Researcher: The target is cofilin 2, a vertebrate actin-binding protein, and the binder is an antibody Fv.

Target sequence: ASGVTVNDEVIKVFNDMKVRKSSTPEEIKKRKKAVLFCLSDDKKQIIVEESKQILVGDIGDTVEDPYTAFVKLLPLNDCRYALYDATYETKESKKEDLVFIFWAPESAPLKSKMIYASSKDAIKKKFTGIKHEWQVNGLDDIKDRSTLGEKLGGNVVVSLEGKPL

Starting heavy (HC) and light (LC) chains: VH: EVQLVESGAEVKKPGSSVKVSCKASGYTFTNYHYHWVRQAPGQGLEWMGGINAGSGSAYYAQKFQGRVTITADESTSTAYMELSSLRSEDTAVYYCARSEHETPHVLDVWGQGTTVTVSS VL: QSALTQPASVSGSLGQSVTISCTGTSSNIGGGGEVSWYQQHPGKAPNLMIYEELRAPGVSNRFSGSKSGNTASLTISGLQAEDEADYYCSSEAGKYVVVFGGGTKLTVL

Structure prediction before any mutation:
Amino acid sequence: ASGVTVNDEVIKVFNDMKVRKSSTPEEIKKRKKAVLFCLSDDKKQIIVEESKQILVGDIGDTVEDPYTAFVKLLPLNDCRYALYDATYETKESKKEDLVFIFWAPESAPLKSKMIYASSKDAIKKKFTGIKHEWQVNGLDDIKDRSTLGEKLGGNVVVSLEGKPL
Amino acid sequence: EVQLVESGAEVKKPGSSVKVSCKASGYTFTNYHYHWVRQAPGQGLEWMGGINAGSGSAYYAQKFQGRVTITADESTSTAYMELSSLRSEDTAVYYCARSEHETPHVLDVWGQGTTVTVSS
Amino acid sequence: QSALTQPASVSGSLGQSVTISCTGTSSNIGGGGEVSWYQQHPGKAPNLMIYEELRAPGVSNRFSGSKSGNTASLTISGLQAEDEADYYCSSEAGKYVVVFGGGTKLTVL
């Protein structure tokens, strides 16, 4: 076995982000727009990185563009997993989908890249029903939101987070 | 971005020496070890030795002890391998590869290879 | 050649699984030496695939590594045409000593 397990809170965060129950305005503000997951200090678990999130309530307050803010959370020299709740438009409708992101920058240590790469399937199996997965290897790849647009729906996607593609 | 680029192909006579270079780019040169691995035509990979670019300490496979010299030049971010007293069986592709300090035996980035032909 | 023994060739059909063995001695794998696996397509440099049981980034989960006693194994499931290549194991054989296996040619039928 890999020896790296997925902490239950990671699964809870995913399920909370996936299931959008009817909620009060205050509960909606606390929903996660983006969250990062990392290895625990002892490297035995994947855990929620609590200081690295964006809430729905932050948008329009402390966060103007949630995609740009999300990209700024990513460390340049280490790996992360992330969930990003993308809001996008096609010509016919406005949609929301969860995107599972594996952030593996070139400057991350080899062992970190390999541990995250090898643990990815275990975390994906816990994320039942996730439709979009994206491996990203550098800022140049992820800062261009048109790439995420293509992964969400190809050429039919016309905007992401309110910005035209 | 992270690259190892080796010097061009060489044709050498028996008894001479060859020096192959390996230029690193896209990262801090001295944080890594650099290895030389050769592959004769139709044959497998053969480790020749390596160097800790930070300390300058080189180490060699027993087979090549006394014939190979591995060096590193921090100012040009280049590792070198020199093989002396060449024989026809030294005809091979010579690869450089790097490894991180914590896992010096794991070769994570490779150069494109340098063909050295030894013939009369 | 070093003390690491690999079969010269293995074959498998599309969609099936193959396992490539790498047998060493107490001076390398059997003494706790860490094992890596490299893939080499014709005319190309080797490419790191596996370090112990860990996959390099971008390597398909169809590739897995394991080790028991003196023997390491690379298993490739769901064989695809692009898996046809040469595969090399390597092991740490004491501090600052690296040994390679003889290589295994994988043919996909």

Where is the site?

Modeller: It centres on a helical stretch of the target that includes Leu110, Lys111, Lys113, Met114 and Asp121, bordered by strand residue Phe102, nearby loops and the N-terminus. Numbering runs sequentially along each chain, without an antibody scheme. All structures and binding effects here are computed, not measured.

Researcher: Is binding diminished in the LC Y51R variant?

Modeller: Yes, predicted binding is diminished. Framework residue LC Tyr51 rests against target Met114, whereas the arginine variant cannot be placed reliably. An aromatic ring probably suits methionine better than a charged group does.

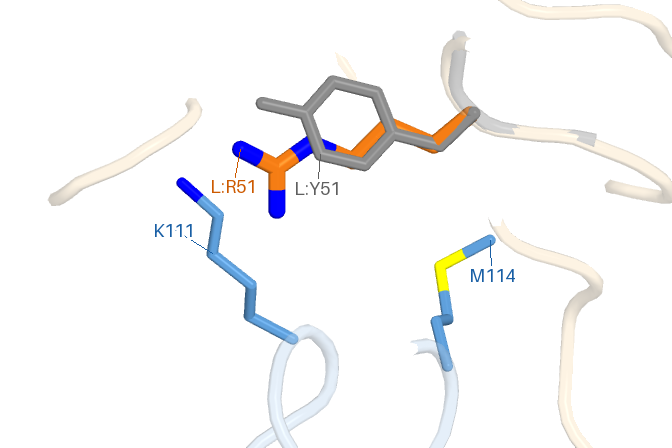
LC Y51R laid onto the parent pose, with the old side chain gray, the new one orange, and target Lys111 and Met114 blue. Dashes in these pictures mark polar contacts in a single prediction; the discussion ignores those that don't recur across predictions.

Researcher: Is complex formation favoured or disfavoured by HC E100I?

Modeller: Disfavoured, by prediction. In CDR-H3, Glu100 touches target Pro109 and Leu110 and hydrogen-bonds to the Leu110 backbone. Isoleucine's side chain cannot make that bond, a plausible cause, although the variant's pose is uncertain.

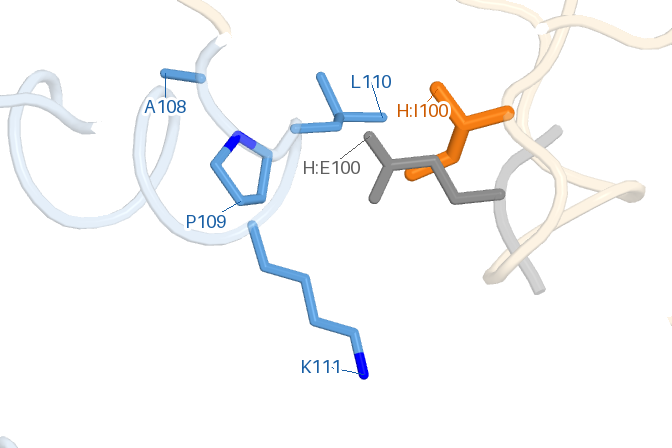
HC E100I with target Pro109, Leu110 and Lys111.

Researcher: Is the LC P57I variant a stronger binder?

Modeller: Yes, it is predicted to be much stronger. Pro57 in CDR-L2 contacts target Lys113; isoleucine keeps that contact and also reaches target Phe102, probably burying more hydrophobic surface. This variant becomes the parent sequence, against which subsequent mutations are compared.

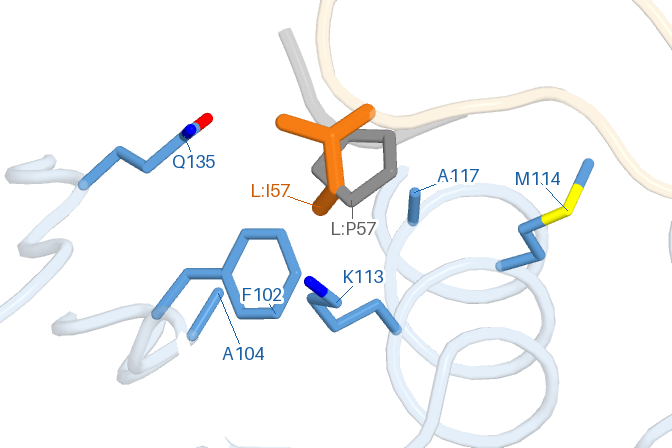
LC P57I with target Phe102, Lys113, Met114 and Ala117.

Researcher: Does HC T103L diminish binding?

Modeller: No, computed binding is enhanced. Thr103 in CDR-H3 has no lasting contact, while leucine settles against target Leu110. Pairing these nonpolar side chains likely explains the gain, and the mutation joins the parent sequence.

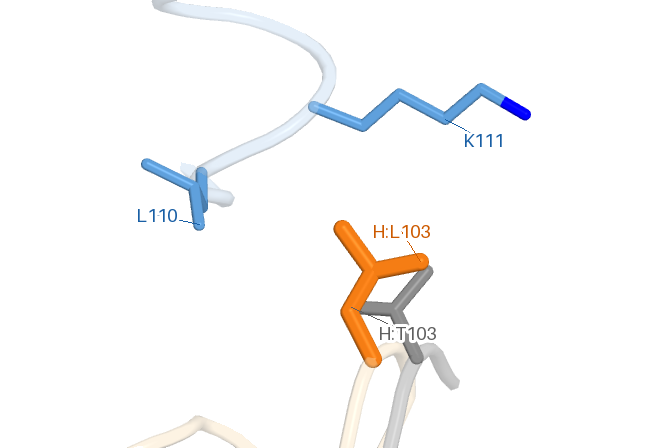
HC T103L with target Leu110 and Lys111.

Researcher: Does LC E53L favour or disfavour the complex?

Modeller: It strongly disfavours it in the predictions. Glu53 in CDR-L2 only grazes target Ala1 and Ser2, and the leucine variant has no dependable pose. Such faint contacts do not explain so large a loss.

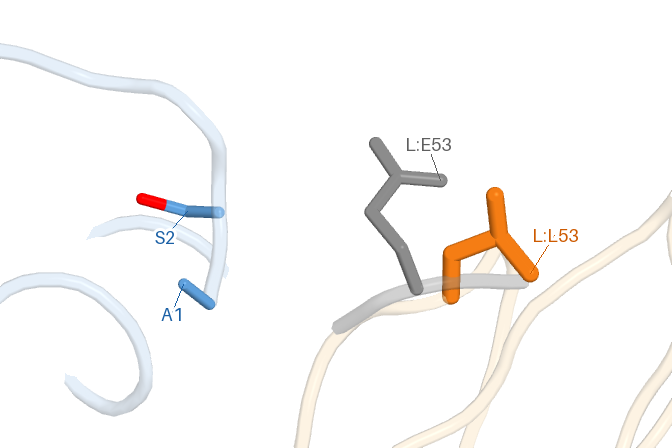
LC E53L laid onto the parent pose, with target Ala1 and Ser2.

Researcher: Does HC R98S make a stronger binder?

Modeller: No, it is expected to bind about as well. Arg98 in CDR-H3 forms a salt bridge with target Glu106, and serine makes no steady contact. The bridge apparently contributes little overall. The parent sequence keeps arginine.

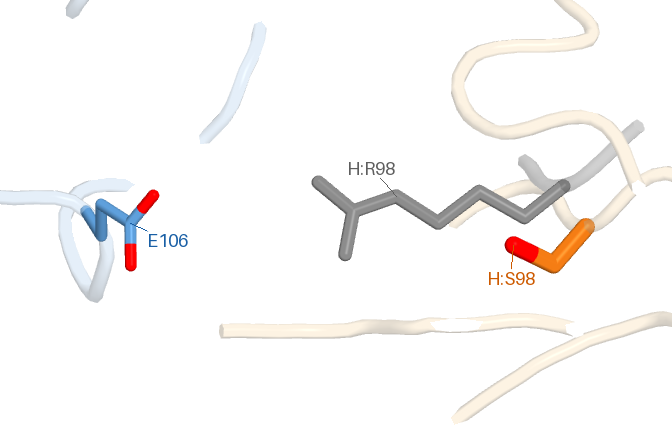
HC R98S with target Glu106.

Researcher: Is binding diminished with HC D108E?

Modeller: No, modelled binding is about the same. Asp108 in CDR-H3 lies against target Leu110. The longer glutamate does too, and adds a salt bridge to target Lys113, perhaps offset by the cost of shedding water. Aspartate stays.

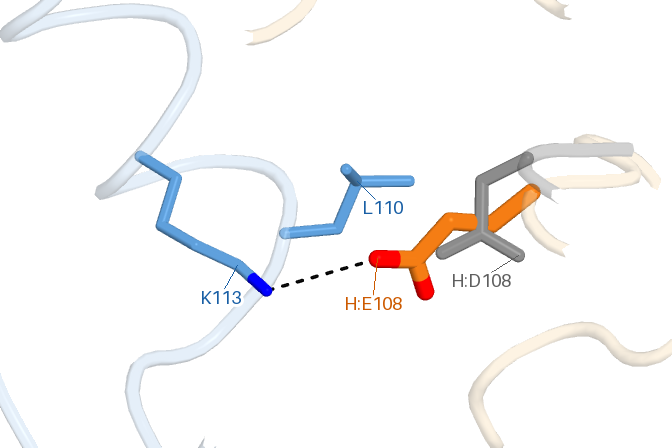
HC D108E with target Leu110 and Lys113.

Researcher: Is complex formation favoured or disfavoured by HC E100D?

Modeller: Favoured, according to the calculation. Aspartate keeps the hydrogen bond to the target's Leu110 backbone but gives up glutamate's packing against Pro109 and Leu110. Meanwhile, HC Glu102 gains contact with target Lys111, and LC Leu48 with target Leu110. The shorter side chain may let its neighbours sit closer. This mutation is carried forward.

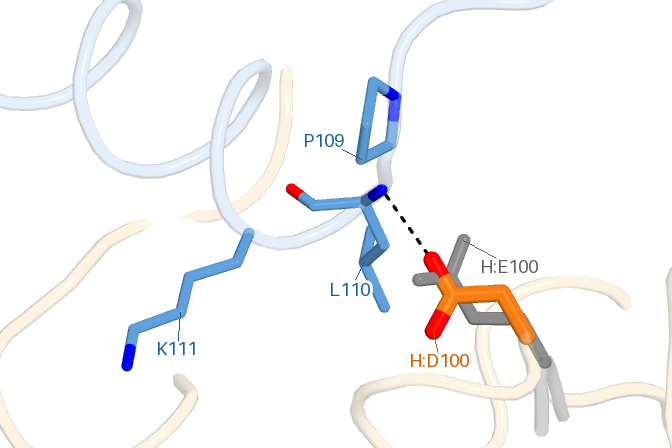
HC E100D with target Pro109, Leu110 and Lys111.

Researcher: Is the HC D108M variant a stronger binder?

Modeller: No, it is predicted to be far weaker. Methionine touches target Leu110 as aspartate does, and HC Asp100 gains packing there. However, LC Leu48 loses target Leu110 and Met114, and LC Tyr51 loses target Lys111. The longer, uncharged side chain may disturb how the light chain sits.

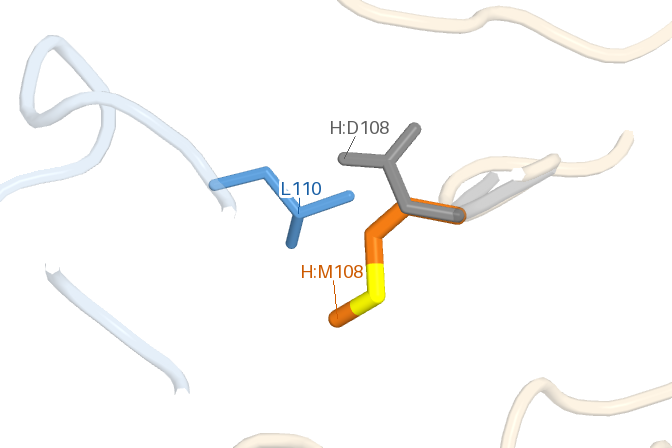
HC D108M with target Leu110.

Researcher: Does LC L54W diminish binding?

Modeller: No, predicted binding is essentially unchanged. Leu54 in CDR-L2 contacts target Ser2, Met114 and Ile115, and tryptophan adds Ser118 to these. There seems to be room for the ring but little benefit from it, so leucine remains.

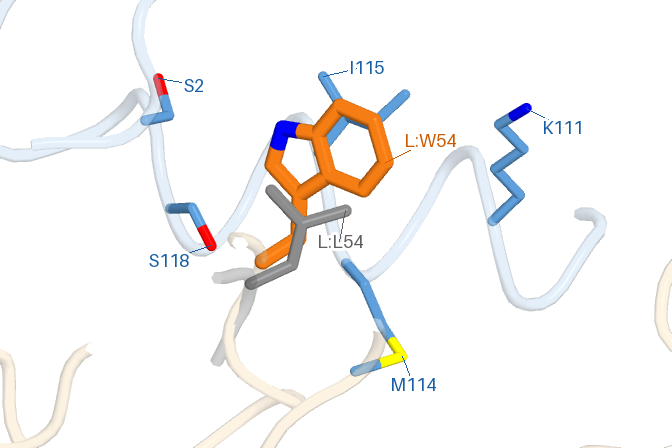
LC L54W with target Ser2, Met114, Ile115 and Ser118.

Researcher: Does HC Y27L favour or disfavour the complex?

Modeller: Neither; computed formation is about the same. Neither tyrosine nor leucine at this CDR-H1 position holds a contact with the target, which probably explains the tolerance. Tyrosine is retained.

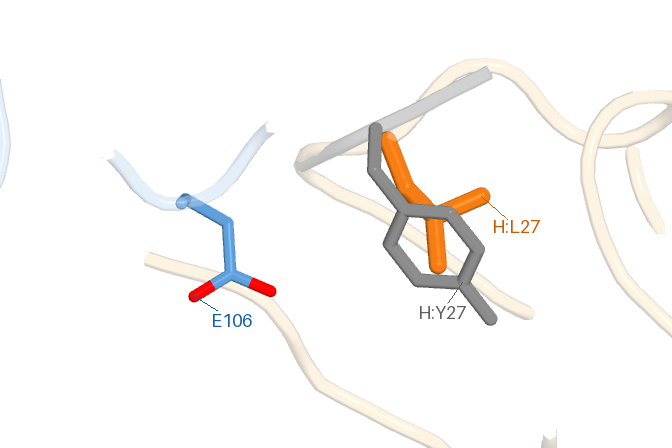
HC Y27L with target Glu106.

Researcher: Does LC L54N give a stronger binder?

Modeller: No, a much weaker one is predicted. Asparagine still touches target Met114 and Ile115, and exchanges Ser2 for Ser118. Since leucine and tryptophan both serve here, the likely problem is burying a polar amide against hydrophobic side chains.

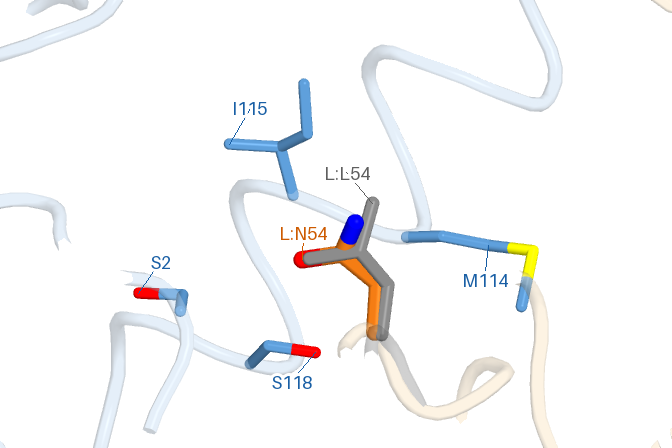
LC L54N with target Ser2, Met114, Ile115 and Ser118.

Researcher: Is binding diminished in the LC E53Q variant?

Modeller: No, modelled binding holds level. Glutamine brushes target Ala1 and Ser2 just as glutamate does, suggesting that the negative charge is dispensable. The parent sequence is unchanged.

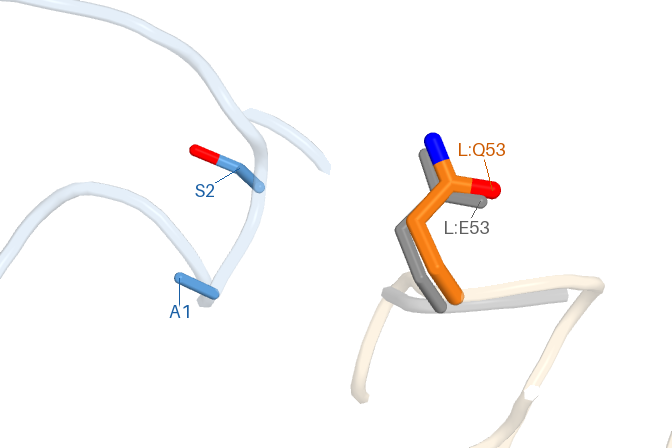
LC E53Q with target Ala1 and Ser2.

Researcher: Is complex formation favoured or disfavoured by HC L103I?

Modeller: Neither, by prediction. In the current parent sequence, HC Leu103 leans on target Lys111. Isoleucine reaches both Leu110 and Lys111, while LC Asn61 loses its packing against target Asp121. The two nonpolar isomers appear interchangeable, and leucine stays.

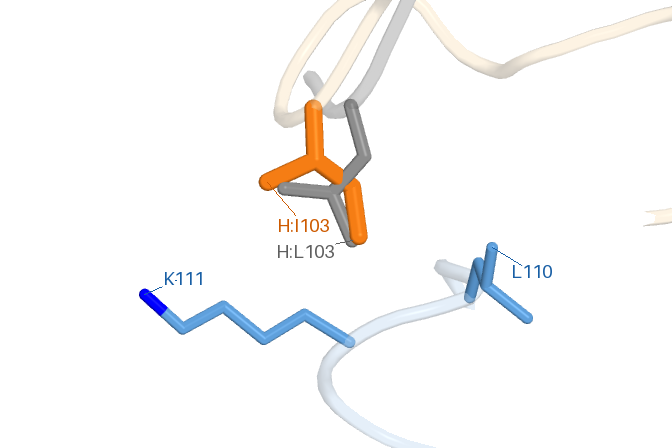
HC L103I with target Leu110 and Lys111.

Researcher: Is the LC E92P variant a stronger binder?

Modeller: No, its expected affinity is similar. Neither glutamate nor proline at this CDR-L3 position engages the target steadily, and the loop seems to tolerate proline's restricted backbone. The mutation is not kept.

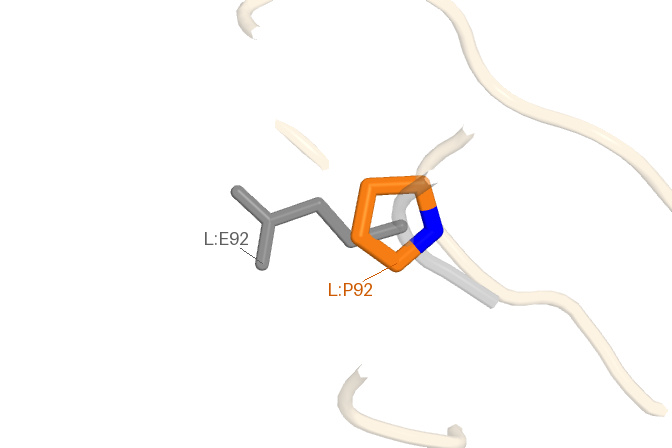
LC E92P, with no target residue near enough to draw.

Researcher: Is binding diminished with LC E53W?

Modeller: No, computed binding is comparable, and glutamate stays. Where glutamate skims the target's N-terminus, tryptophan packs against Ser2 and hydrogen-bonds to its backbone. With glutamine and tryptophan both tolerated, neither lost charge nor added bulk accounts for the leucine result.

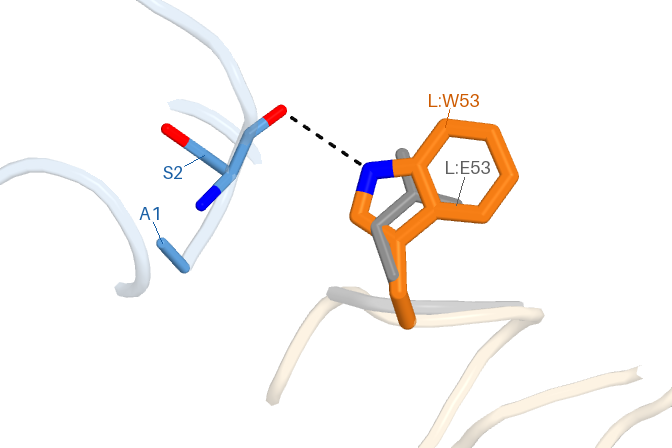
LC E53W with target Ala1 and Ser2.

Researcher: Does LC R55Y favour or disfavour the complex?

Modeller: Neither; predicted formation is largely unaffected. Arg55 in CDR-L2 forms a salt bridge with target Asp121, and its backbone hydrogen-bonds to target Ser118. Tyrosine keeps that bond and trades the bridge for packing against target Ala117 and Ser118, while LC Asn61 stops packing against Asp121. Gains and losses may cancel, and arginine is retained.

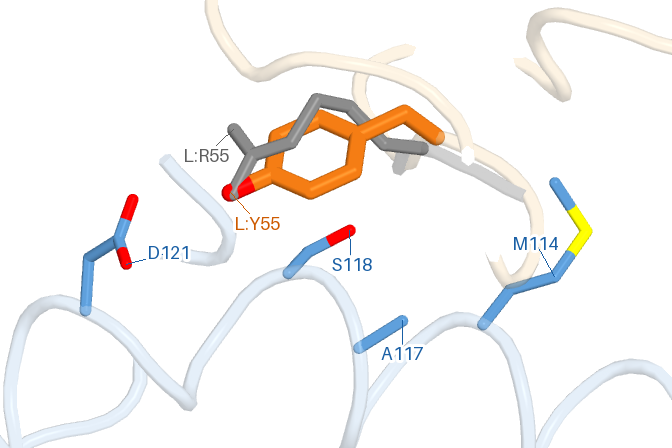
LC R55Y with target Ala117, Ser118 and Asp121.

Researcher: Which design ranks best overall?

Modeller: The one combining LC P57I, HC T103L and HC E100D. It is predicted to bind far better than the start, and its interface is modelled with confidence.

Its sequence is: VH: EVQLVESGAEVKKPGSSVKVSCKASGYTFTNYHYHWVRQAPGQGLEWMGGINAGSGSAYYAQKFQGRVTITADESTSTAYMELSSLRSEDTAVYYCARSDHELPHVLDVWGQGTTVTVSS VL: QSALTQPASVSGSLGQSVTISCTGTSSNIGGGGEVSWYQQHPGKAPNLMIYEELRAIGVSNRFSGSKSGNTASLTISGLQAEDEADYYCSSEAGKYVVVFGGGTKLTVL

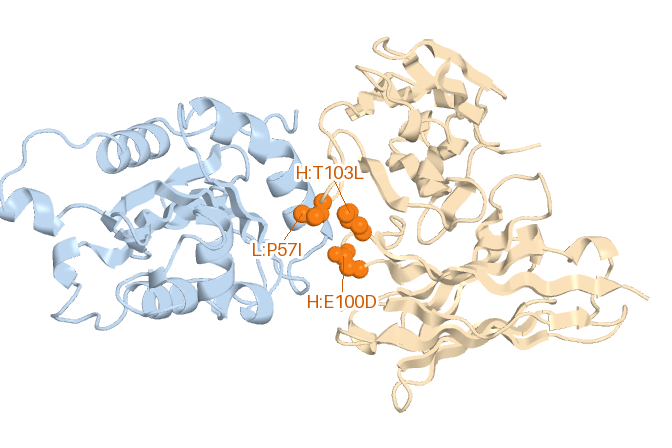
The whole final complex, with the target pale blue, the binder pale orange and side chains that differ from the start as orange spheres.

Researcher: What does this target want from a binder?

Modeller: The predictions favour hydrophobic cover along the helix and beside it. That means isoleucine at LC 57, reaching target Phe102 and Lys113; leucine or tryptophan at LC 54, over target Met114 and Ile115; and leucine or isoleucine at HC 103, near target Leu110 and Lys111. The framework takes part too, with LC Leu48 and Tyr51 against target Met114.

They also favour a side chain at HC 100 that hydrogen-bonds to the target's Leu110 backbone, preferably the short aspartate, and either acidic residue at HC 108. Individual salt bridges to target Glu106, Lys113 or Asp121 seem to matter less, and extra contacts alone do not ensure better predicted binding.

The mutations to avoid are those predicted to weaken the complex: arginine at LC 51 or asparagine at LC 54, which bring polar groups to a hydrophobic patch; isoleucine at HC 100 or methionine at HC 108, which replace acidic residues beside target Leu110; and leucine at LC 53, for reasons the contacts leave open.